# Nanobody variants against an SCP2 domain-containing protein

The target is an SCP2 domain-containing protein from Pentapetalae.

Target sequence: MAENSTTQLKSDAIFDQMKLHLSTDDSKELIKKIGLVYQINIVPKKIRFSEKVYVVDLKKGKTKEGSYEDGKPDATFLFTDADFVKIATEKMNP

Starting nanobody, numbered sequentially along the chain: EVQLVESGGGVVQPGRSLRLSCAASGFTFSTYAMHWVRQAPGKGLEWIGNIFLGGITQYNPSLKSLVTISRDDSTNTLYLQMNSLRAEDTAIYYCARNNLLLFFIGHLYGFDSWGKGTLVTVSS

Predicted complex (target, then binder):
């Protein structure tokens, strides 16, 4: 069991869901259209939590925790945990 | 074809409880986050909450004590349990499928499918 790597962010659920979605055929067309590698840095609101880094690789259709190691990502975003959750899931009009 | 069909709405007395259902078809339900949203007469859309993989939920803070979202992936059904209903809870209730990849193509919102809604009227 990882010790301090068990810091939980609300964003963790988003990346877990994204990982599962990327493993399905439903995502393949959109992945192909996007075709970019993103690094997403999530900063906790409180200083007691460490920053988490996620890679969303829409060239290979996968995600991982940690920095992108195969060069430079096509884009890097920095969000607080709350802002990422809000942007990715809640702020919608039909 | 992706379909979301809400049901369980109707006329209910204040103080009562009601459970809404959303039947999903045409996609792999278990791989998507799902949301509930409502629209009261003459008002804008109000987000109620969501549910992610593993049953992890988030709720609108103003509604958190009144609602519970659950899902049954074996029957492709999303649920909204509402308790202690009030007149201001009168609204059309919608379920929505979240596509998290839409974030990356510049969409400000991640919903790619909505149901037609089910009307809940809280009235004496």
């Amino acid at each position: 069991m990882a010790e301090n790597s068990t810091t939980q962010l609300k964003s963790d659920a988003i990346f877990d869901q994204m990982k599962l979605h990327l493993s399905t055929d439903d995502s393949k067309e959109l992945i192909k259209k996007i075709g970019l590698v993103y690094q997403i840095n999530i900063v906790p609101k409180k200083i007691r939590f460490s920053e988490k880094v996620y890679v969303v690789d829409l060239k290979k259709g996968k995600t991982k925790e940690g920095s992108y190691e195969d060069g430079k990502p096509d884009a890097t975003f920095l969000f607080t945990d709350a802002d990422f959750v809000k942007i990715a899931t809640e702020k919608m009009n039909p | 074809e992706v379909q979301l069909v809400e049901s369980g709405g109707g006329v209910v007395q204040p103080g009562r409880s009601l459970r809404l259902s959303c039947a999903a078809s045409g996609f792999t339900f278990s791989t998507y986050a799902m949301h509930w949203v409502r629209q009261a007469p003459g008002k804008g859309l109000e987000w109620i909450g969501n549910i992610f993989l593993g049953g992890i939920t988030q709720y609108n803070p103003s509604l958190k004590s009144l609602v519970t979202i659950s899902r049954d992936d074996s029957t492709n059904t999303l649920y909204l349990q509402m308790n202690s209903l009030r007149a201001e809870d009168t609204a059309i209730y919608y379920c929505a499928r979240n596509n998290l990849l839409l974030f990356f193509i510049g969409h400000l919102y991640g919903f790619d499918s909505w149901g037609k809604g089910t009307l809940v009227t809280v009235s004496s």

All structures and binding outcomes here are predicted, and none has been measured.

## Variant 1: leucine 101 to valine, phenylalanine 103 to tyrosine, isoleucine 105 to tryptophan

These CDR3 mutations take computed binding far below that of the starting nanobody, which remains the reference. Originally, Leu101 meets target His21, Leu22 and Leu30, Phe103 sits among target phenylalanines, and Ile105 touches target Ile34. The variant has no reliable pose, and no single mutation can be blamed.

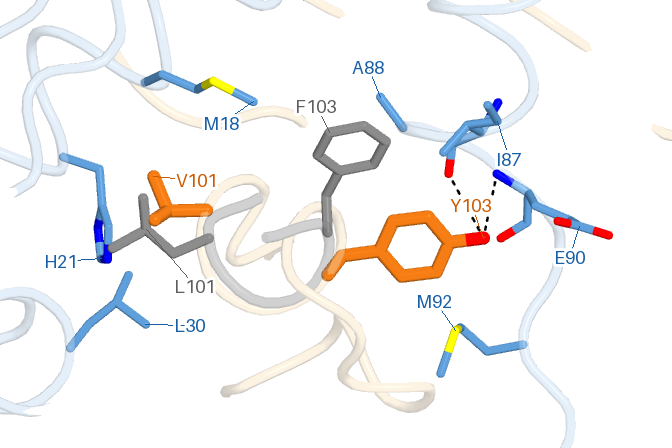
Leucine 101 to valine and phenylalanine 103 to tyrosine, with old side chains gray, new ones orange, and target residues, including His21, Leu30 and Ile87, blue. Only one of the repeated predictions is pictured each time, with dashes for its possible hydrogen bonds; only those that persist from model to model count as bonds in the text.

## Variant 2: asparagine 99 to histidine, tyrosine 109 to lysine, glycine 110 to valine

This CDR3 set is expected to hurt badly. In the reference, Tyr109 rests against target Lys91 and Met92, while Asn99 and Gly110 make little or no contact. The new lysine might repel Lys91, but the modelled complex is too uncertain to tell.

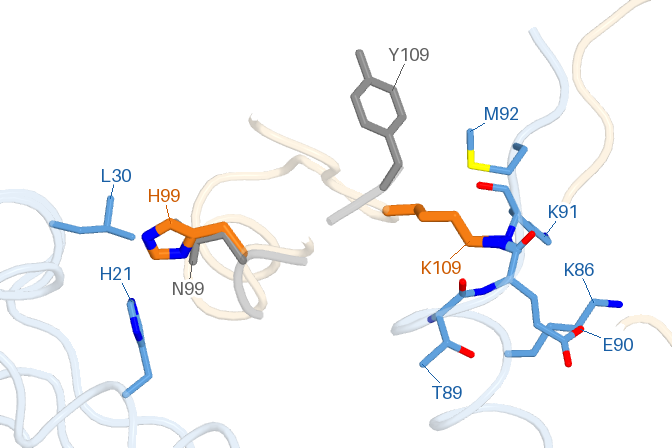
Tyrosine 109 to lysine and asparagine 99 to histidine, with target His21, Lys91 and Met92.

## Variant 3: phenylalanine 103 to tryptophan, tyrosine 109 to phenylalanine

With both CDR3 rings exchanged, computed binding goes down. Tryptophan may be too large for the site Phe103 occupies, and position 109, beside target Lys91 and Met92, loses its hydroxyl. The new contacts cannot be placed reliably.

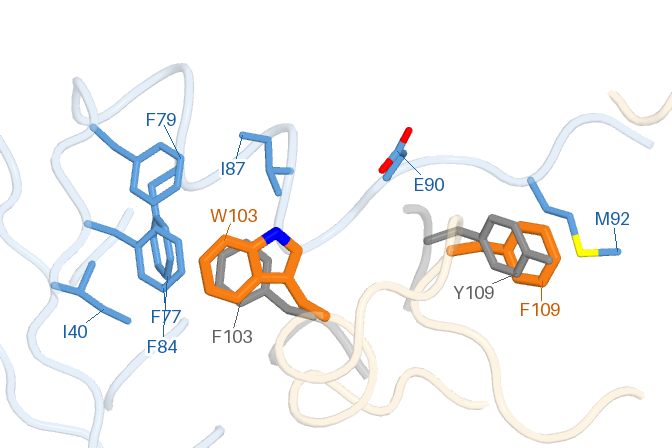
Phenylalanine 103 to tryptophan and tyrosine 109 to phenylalanine, with target Phe77, Phe79 and Met92.

## Variant 4: phenylalanine 103 to threonine

This mutation alone is expected to hurt severely. Binder Phe103 nestles against target Phe77, Phe79, Phe84 and Ile87, whereas threonine yields no dependable pose. A small polar side chain probably cannot fill this aromatic, hydrophobic patch.

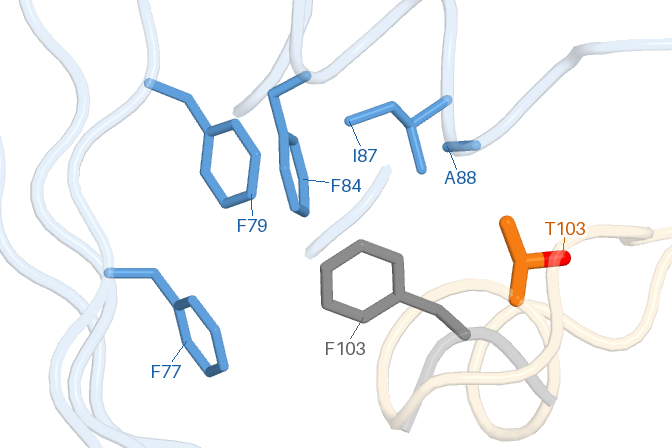
Phenylalanine 103 to threonine, with target Phe77, Phe79, Phe84 and Ile87.

## Variant 5: threonine 31 to methionine

Methionine at this CDR1 position lowers computed binding. Thr31 lies against target Leu20 and Thr24, and its backbone hydrogen-bonds to target Gln17. A longer side chain may disturb that fit, though the variant's placement is uncertain.

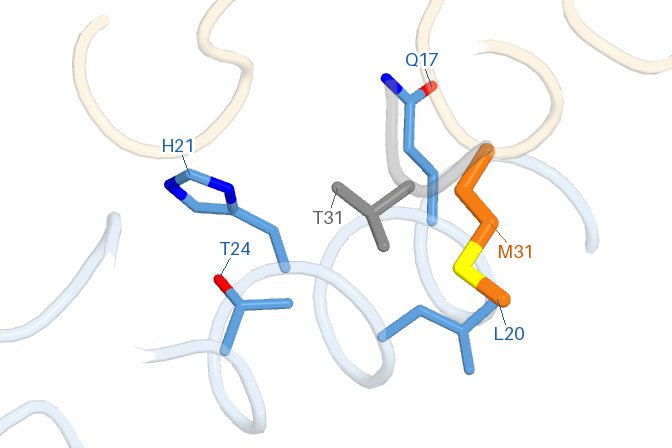
Threonine 31 to methionine, with target Gln17, Leu20 and Thr24.

## Variant 6: phenylalanine 52 to histidine, phenylalanine 104 to tyrosine, tyrosine 109 to histidine

Together, these mutations send computed binding sharply down. Phe52 in CDR2 covers target Ala13, Ile14, Gln17 and Thr89, while Phe104 in CDR3 reaches target Met18, Tyr38, Ile40, Val56 and Leu58. More polar rings plausibly suit these largely hydrophobic surfaces poorly, but position 109 changes too, and no trustworthy pose emerges.

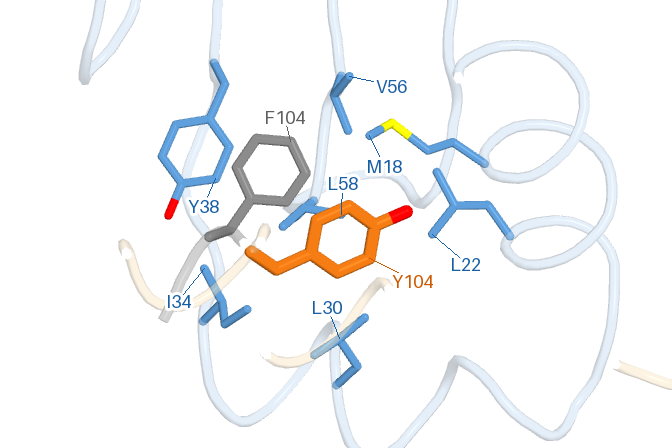
Phenylalanine 104 to tyrosine, with target Met18, Tyr38, Val56 and Leu58.

## Variant 7: leucine 53 to glutamine, leucine 108 to arginine

The pair is expected to help, and this variant becomes the reference. In CDR2, Gln53 keeps the backbone hydrogen bond to target Gln17 and the contact with Leu20, but leaves Asp16. In CDR3, Leu108 only grazes target Ile87 and Lys91, and Arg108 has no lasting partner. The contacts do not explain the gain.

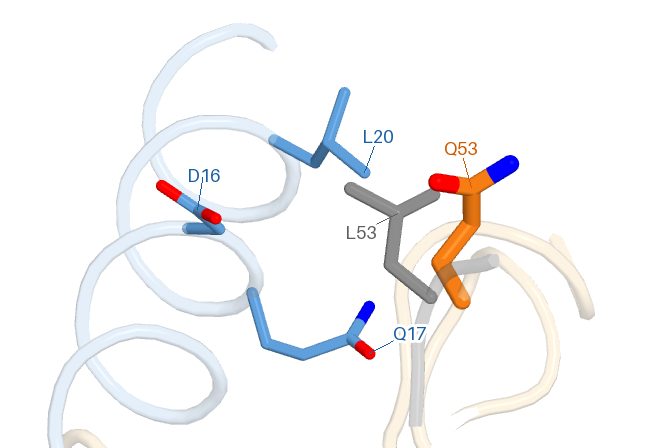
Leucine 53 to glutamine, with target Asp16, Gln17 and Leu20.

## Variant 8: asparagine 99 to isoleucine, leucine 100 to tryptophan

After these neighbouring CDR3 mutations, computed binding falls far below the new reference. Asn99 only brushes the target, but Leu100 fits among target Ile14, Gln17, Met18 and Ala88. Tryptophan may overfill that space, although there is no reliable pose to check.

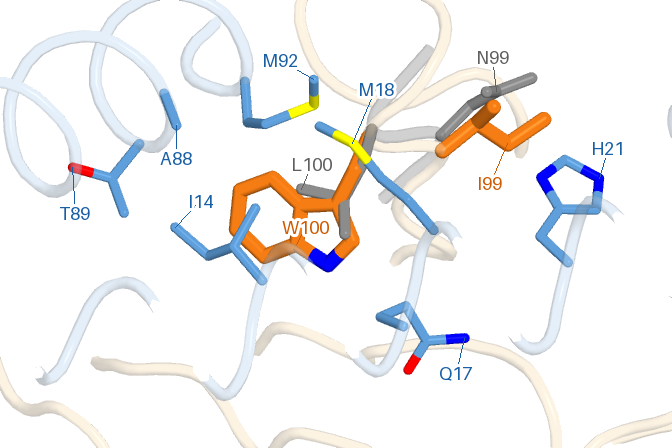
Leucine 100 to tryptophan and asparagine 99 to isoleucine, with target Ile14, Met18 and Ala88.

## Variant 9: asparagine 99 to serine, phenylalanine 104 to methionine, glycine 110 to leucine

This CDR3 combination is expected to hurt greatly. It removes the Phe104 ring from a pocket that includes target Met18, Ile34 and Tyr38, and adds bulk where Gly110 has no stable contact. Either could matter, as could the serine; the new arrangement is unresolved.

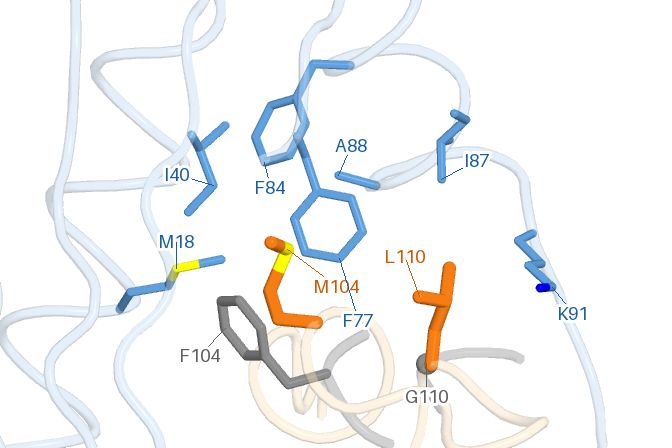
Phenylalanine 104 to methionine and glycine 110 to leucine, with target Met18, Ile40 and Lys91.

## Variant 10: tyrosine 32 to asparagine

With this single CDR1 mutation, computed binding drops steeply. Tyr32 leans on target His21 and hydrogen-bonds to both His21 and Asp26. Asparagine gives no credible pose, perhaps because it is too short to bridge them and lacks a ring.

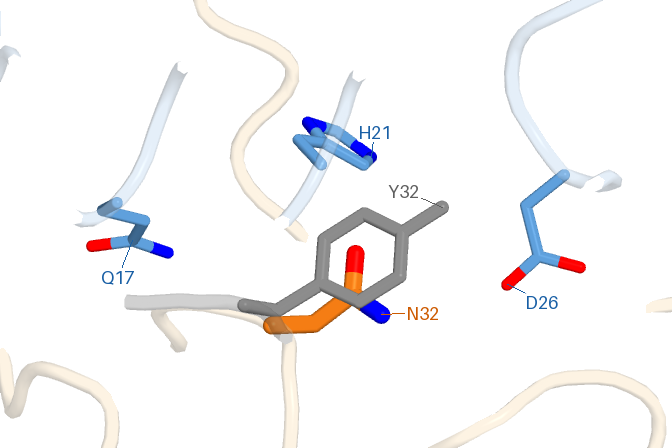
Tyrosine 32 to asparagine, with target Gln17, His21 and Asp26.

## Variant 11: leucine 102 to phenylalanine

This CDR3 mutation leaves computed binding about level and is not kept. Phe102 settles against target Leu30, which leucine only skims, and binder Leu101 gains target Leu58. The extra contact brings no evident benefit.

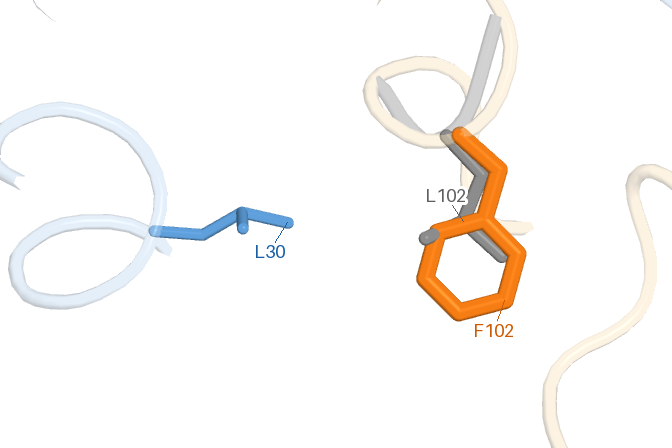
Leucine 102 to phenylalanine, with target Leu30.

## Variant 12: phenylalanine 111 to histidine

Histidine at this CDR3 position raises computed binding and joins the reference. Phe111 hardly reaches target Thr89 and Lys91, and His111 has no persistent contact. Elsewhere, binder His35 and Asn98 gain hydrogen bonds to the backbones of target Thr89 and Ala88, respectively, and binder Asn50 meets Thr89. The benefit seems indirect, with the smaller ring perhaps letting these residues settle closer.

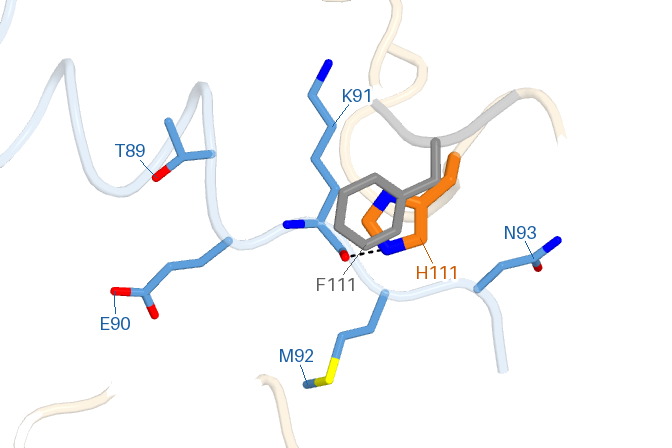
Phenylalanine 111 to histidine, with target Thr89, Lys91 and Met92.

## Variant 13: serine 30 to tryptophan

This CDR1 mutation is expected to hurt. Trp30 lies on target Leu20 and makes a backbone hydrogen bond to Gln17, both of which serine scarcely touches. However, binder His35 loses its hydrogen bond to target Thr89, and binder Trp47 and Asn50 lose target Glu90 and Thr89. The local gain may come at the expense of overall fit.

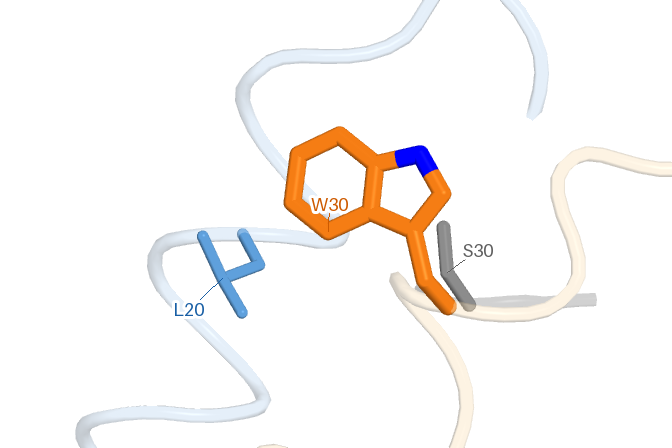
Serine 30 to tryptophan, with target Leu20.

## Variant 14: alanine 33 to isoleucine, tyrosine 109 to aspartate

With this pair, computed binding is essentially unchanged, and the reference stands. Ile33 in CDR1 touches target Gln17 as alanine does, while Asp109 gives up faint contacts with target Met92 and Asn93. Binder Thr28 gains hydrogen bonds to target Asp26, but binder Tyr32 loses its bond to target His21, and binder Trp47 and Asn50 lose contacts. These changes may cancel.

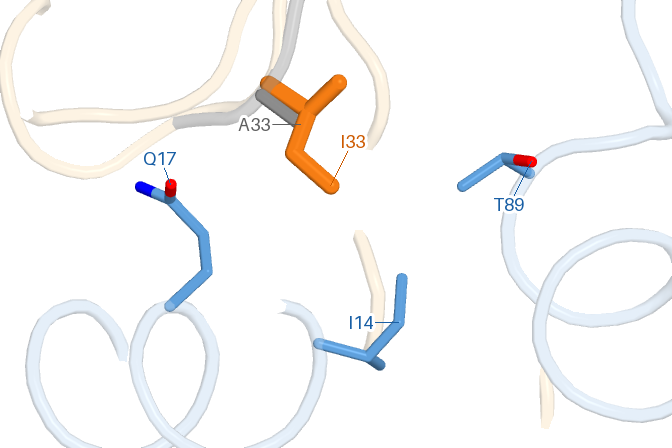
Alanine 33 to isoleucine, with target Ile14, Gln17 and Thr89.

## Variant 15: histidine 111 to tyrosine

With tyrosine here, computed binding goes down. Tyr111 gains a contact with target Met92, but binder Asn98 loses its hydrogen bond to target Ala88, and binder Asn50 leaves target Thr89. Like phenylalanine, tyrosine may be too bulky for the arrangement histidine allows.

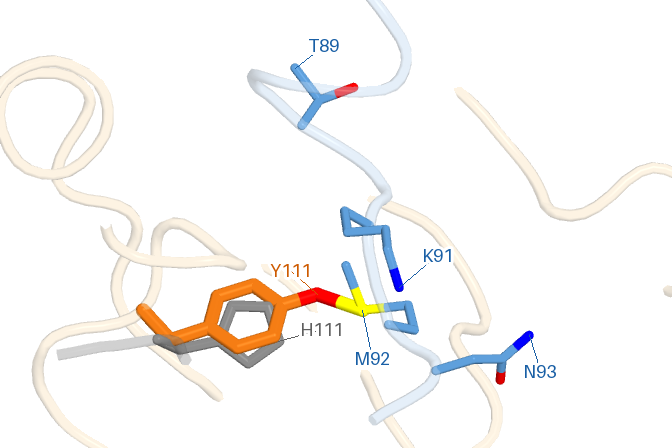
Histidine 111 to tyrosine, with target Thr89, Met92 and Asn93.

## Variant 16: alanine 33 to isoleucine, isoleucine 105 to alanine, glycine 110 to alanine

These mutations are expected to help, and all three enter the reference. Ile33 and Ala105 retain the contacts with target Gln17 and Ile34. Where Gly110 merely brushes target Asn93, Ala110 rests on target Thr89 and forms a backbone-to-backbone hydrogen bond with Lys91.

Binder Thr28 again bonds to target Asp26 and binder Leu101 reaches target Leu58, while the hydrogen bond to target His21 and some packing around Thr89 are lost. Ala110 is a plausible contributor, but no variant isolates it.

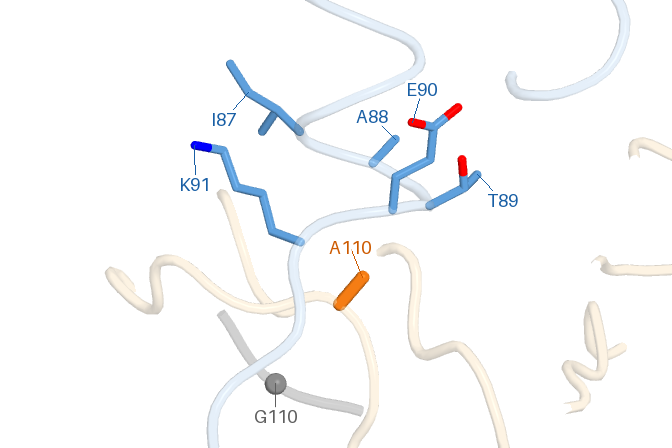
Glycine 110 to alanine, with the old binder laid onto the new pose beside target Thr89 and Lys91.

## Variant 17: tyrosine 32 to histidine, histidine 111 to asparagine

This pair takes computed binding far down. His32 still touches target His21 and Asp26 but lacks tyrosine's hydrogen bond to Asp26. Asn111 keeps the contact His111 now has with target Met92 and adds a bond to the backbone of Asn93. The lost Asp26 bond may matter, consistent with variant 10, though either mutation could be responsible.

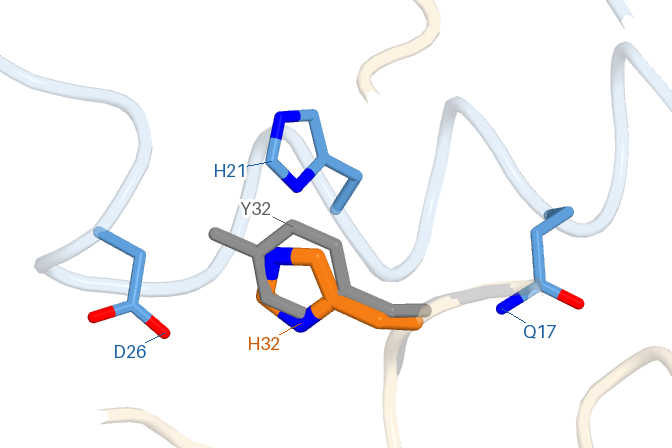
Tyrosine 32 to histidine, with target Gln17, His21 and Asp26.

## The final reference and what the predictions favor

Variant 16 ranks best, with computed binding far above the start and a confidently predicted interface. Its new residues are Ile33, Gln53, Ala105, Arg108, Ala110 and His111.

Final sequence: EVQLVESGGGVVQPGRSLRLSCAASGFTFSTYIMHWVRQAPGKGLEWIGNIFQGGITQYNPSLKSLVTISRDDSTNTLYLQMNSLRAEDTAIYYCARNNLLLFFAGHRYAHDSWGKGTLVTVSS

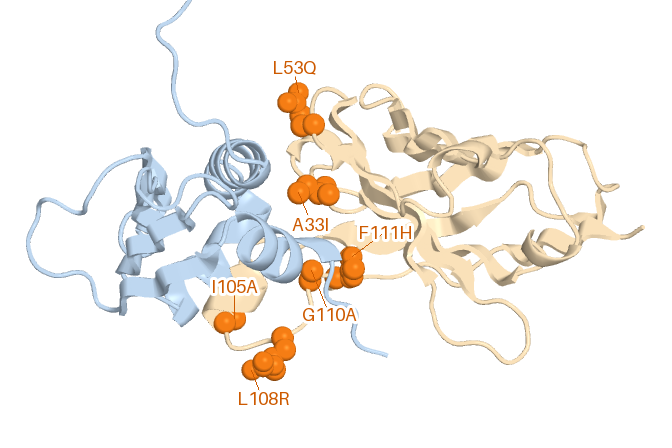
The final complex, with the target pale blue, the binder pale orange and side chains that differ from the start as orange spheres.

The predictions favor a hydrophobic CDR3 core: Leu100 against target Ile14 and Met18, Leu101 against Leu22 and Leu30, Phe103 against Phe77, Phe79 and Ile87, and Phe104 in the pocket around Tyr38. Every variant altering this core lowers computed binding, though only position 103 is tested alone. In CDR1, they favor compact Thr31 and a Tyr32 that can both lean on target His21 and hydrogen-bond to Asp26.

Near target Ala88 to Met92, the preferred designs use modest side chains, Ala110 and His111, alongside hydrogen bonds to the target backbone. Polar residues at binder positions 53 and 108 are favored as a pair. The predictions argue against resizing the core or making it polar, adding bulk at binder positions 30, 31 or 111, and counting on a new local contact without checking what is lost elsewhere.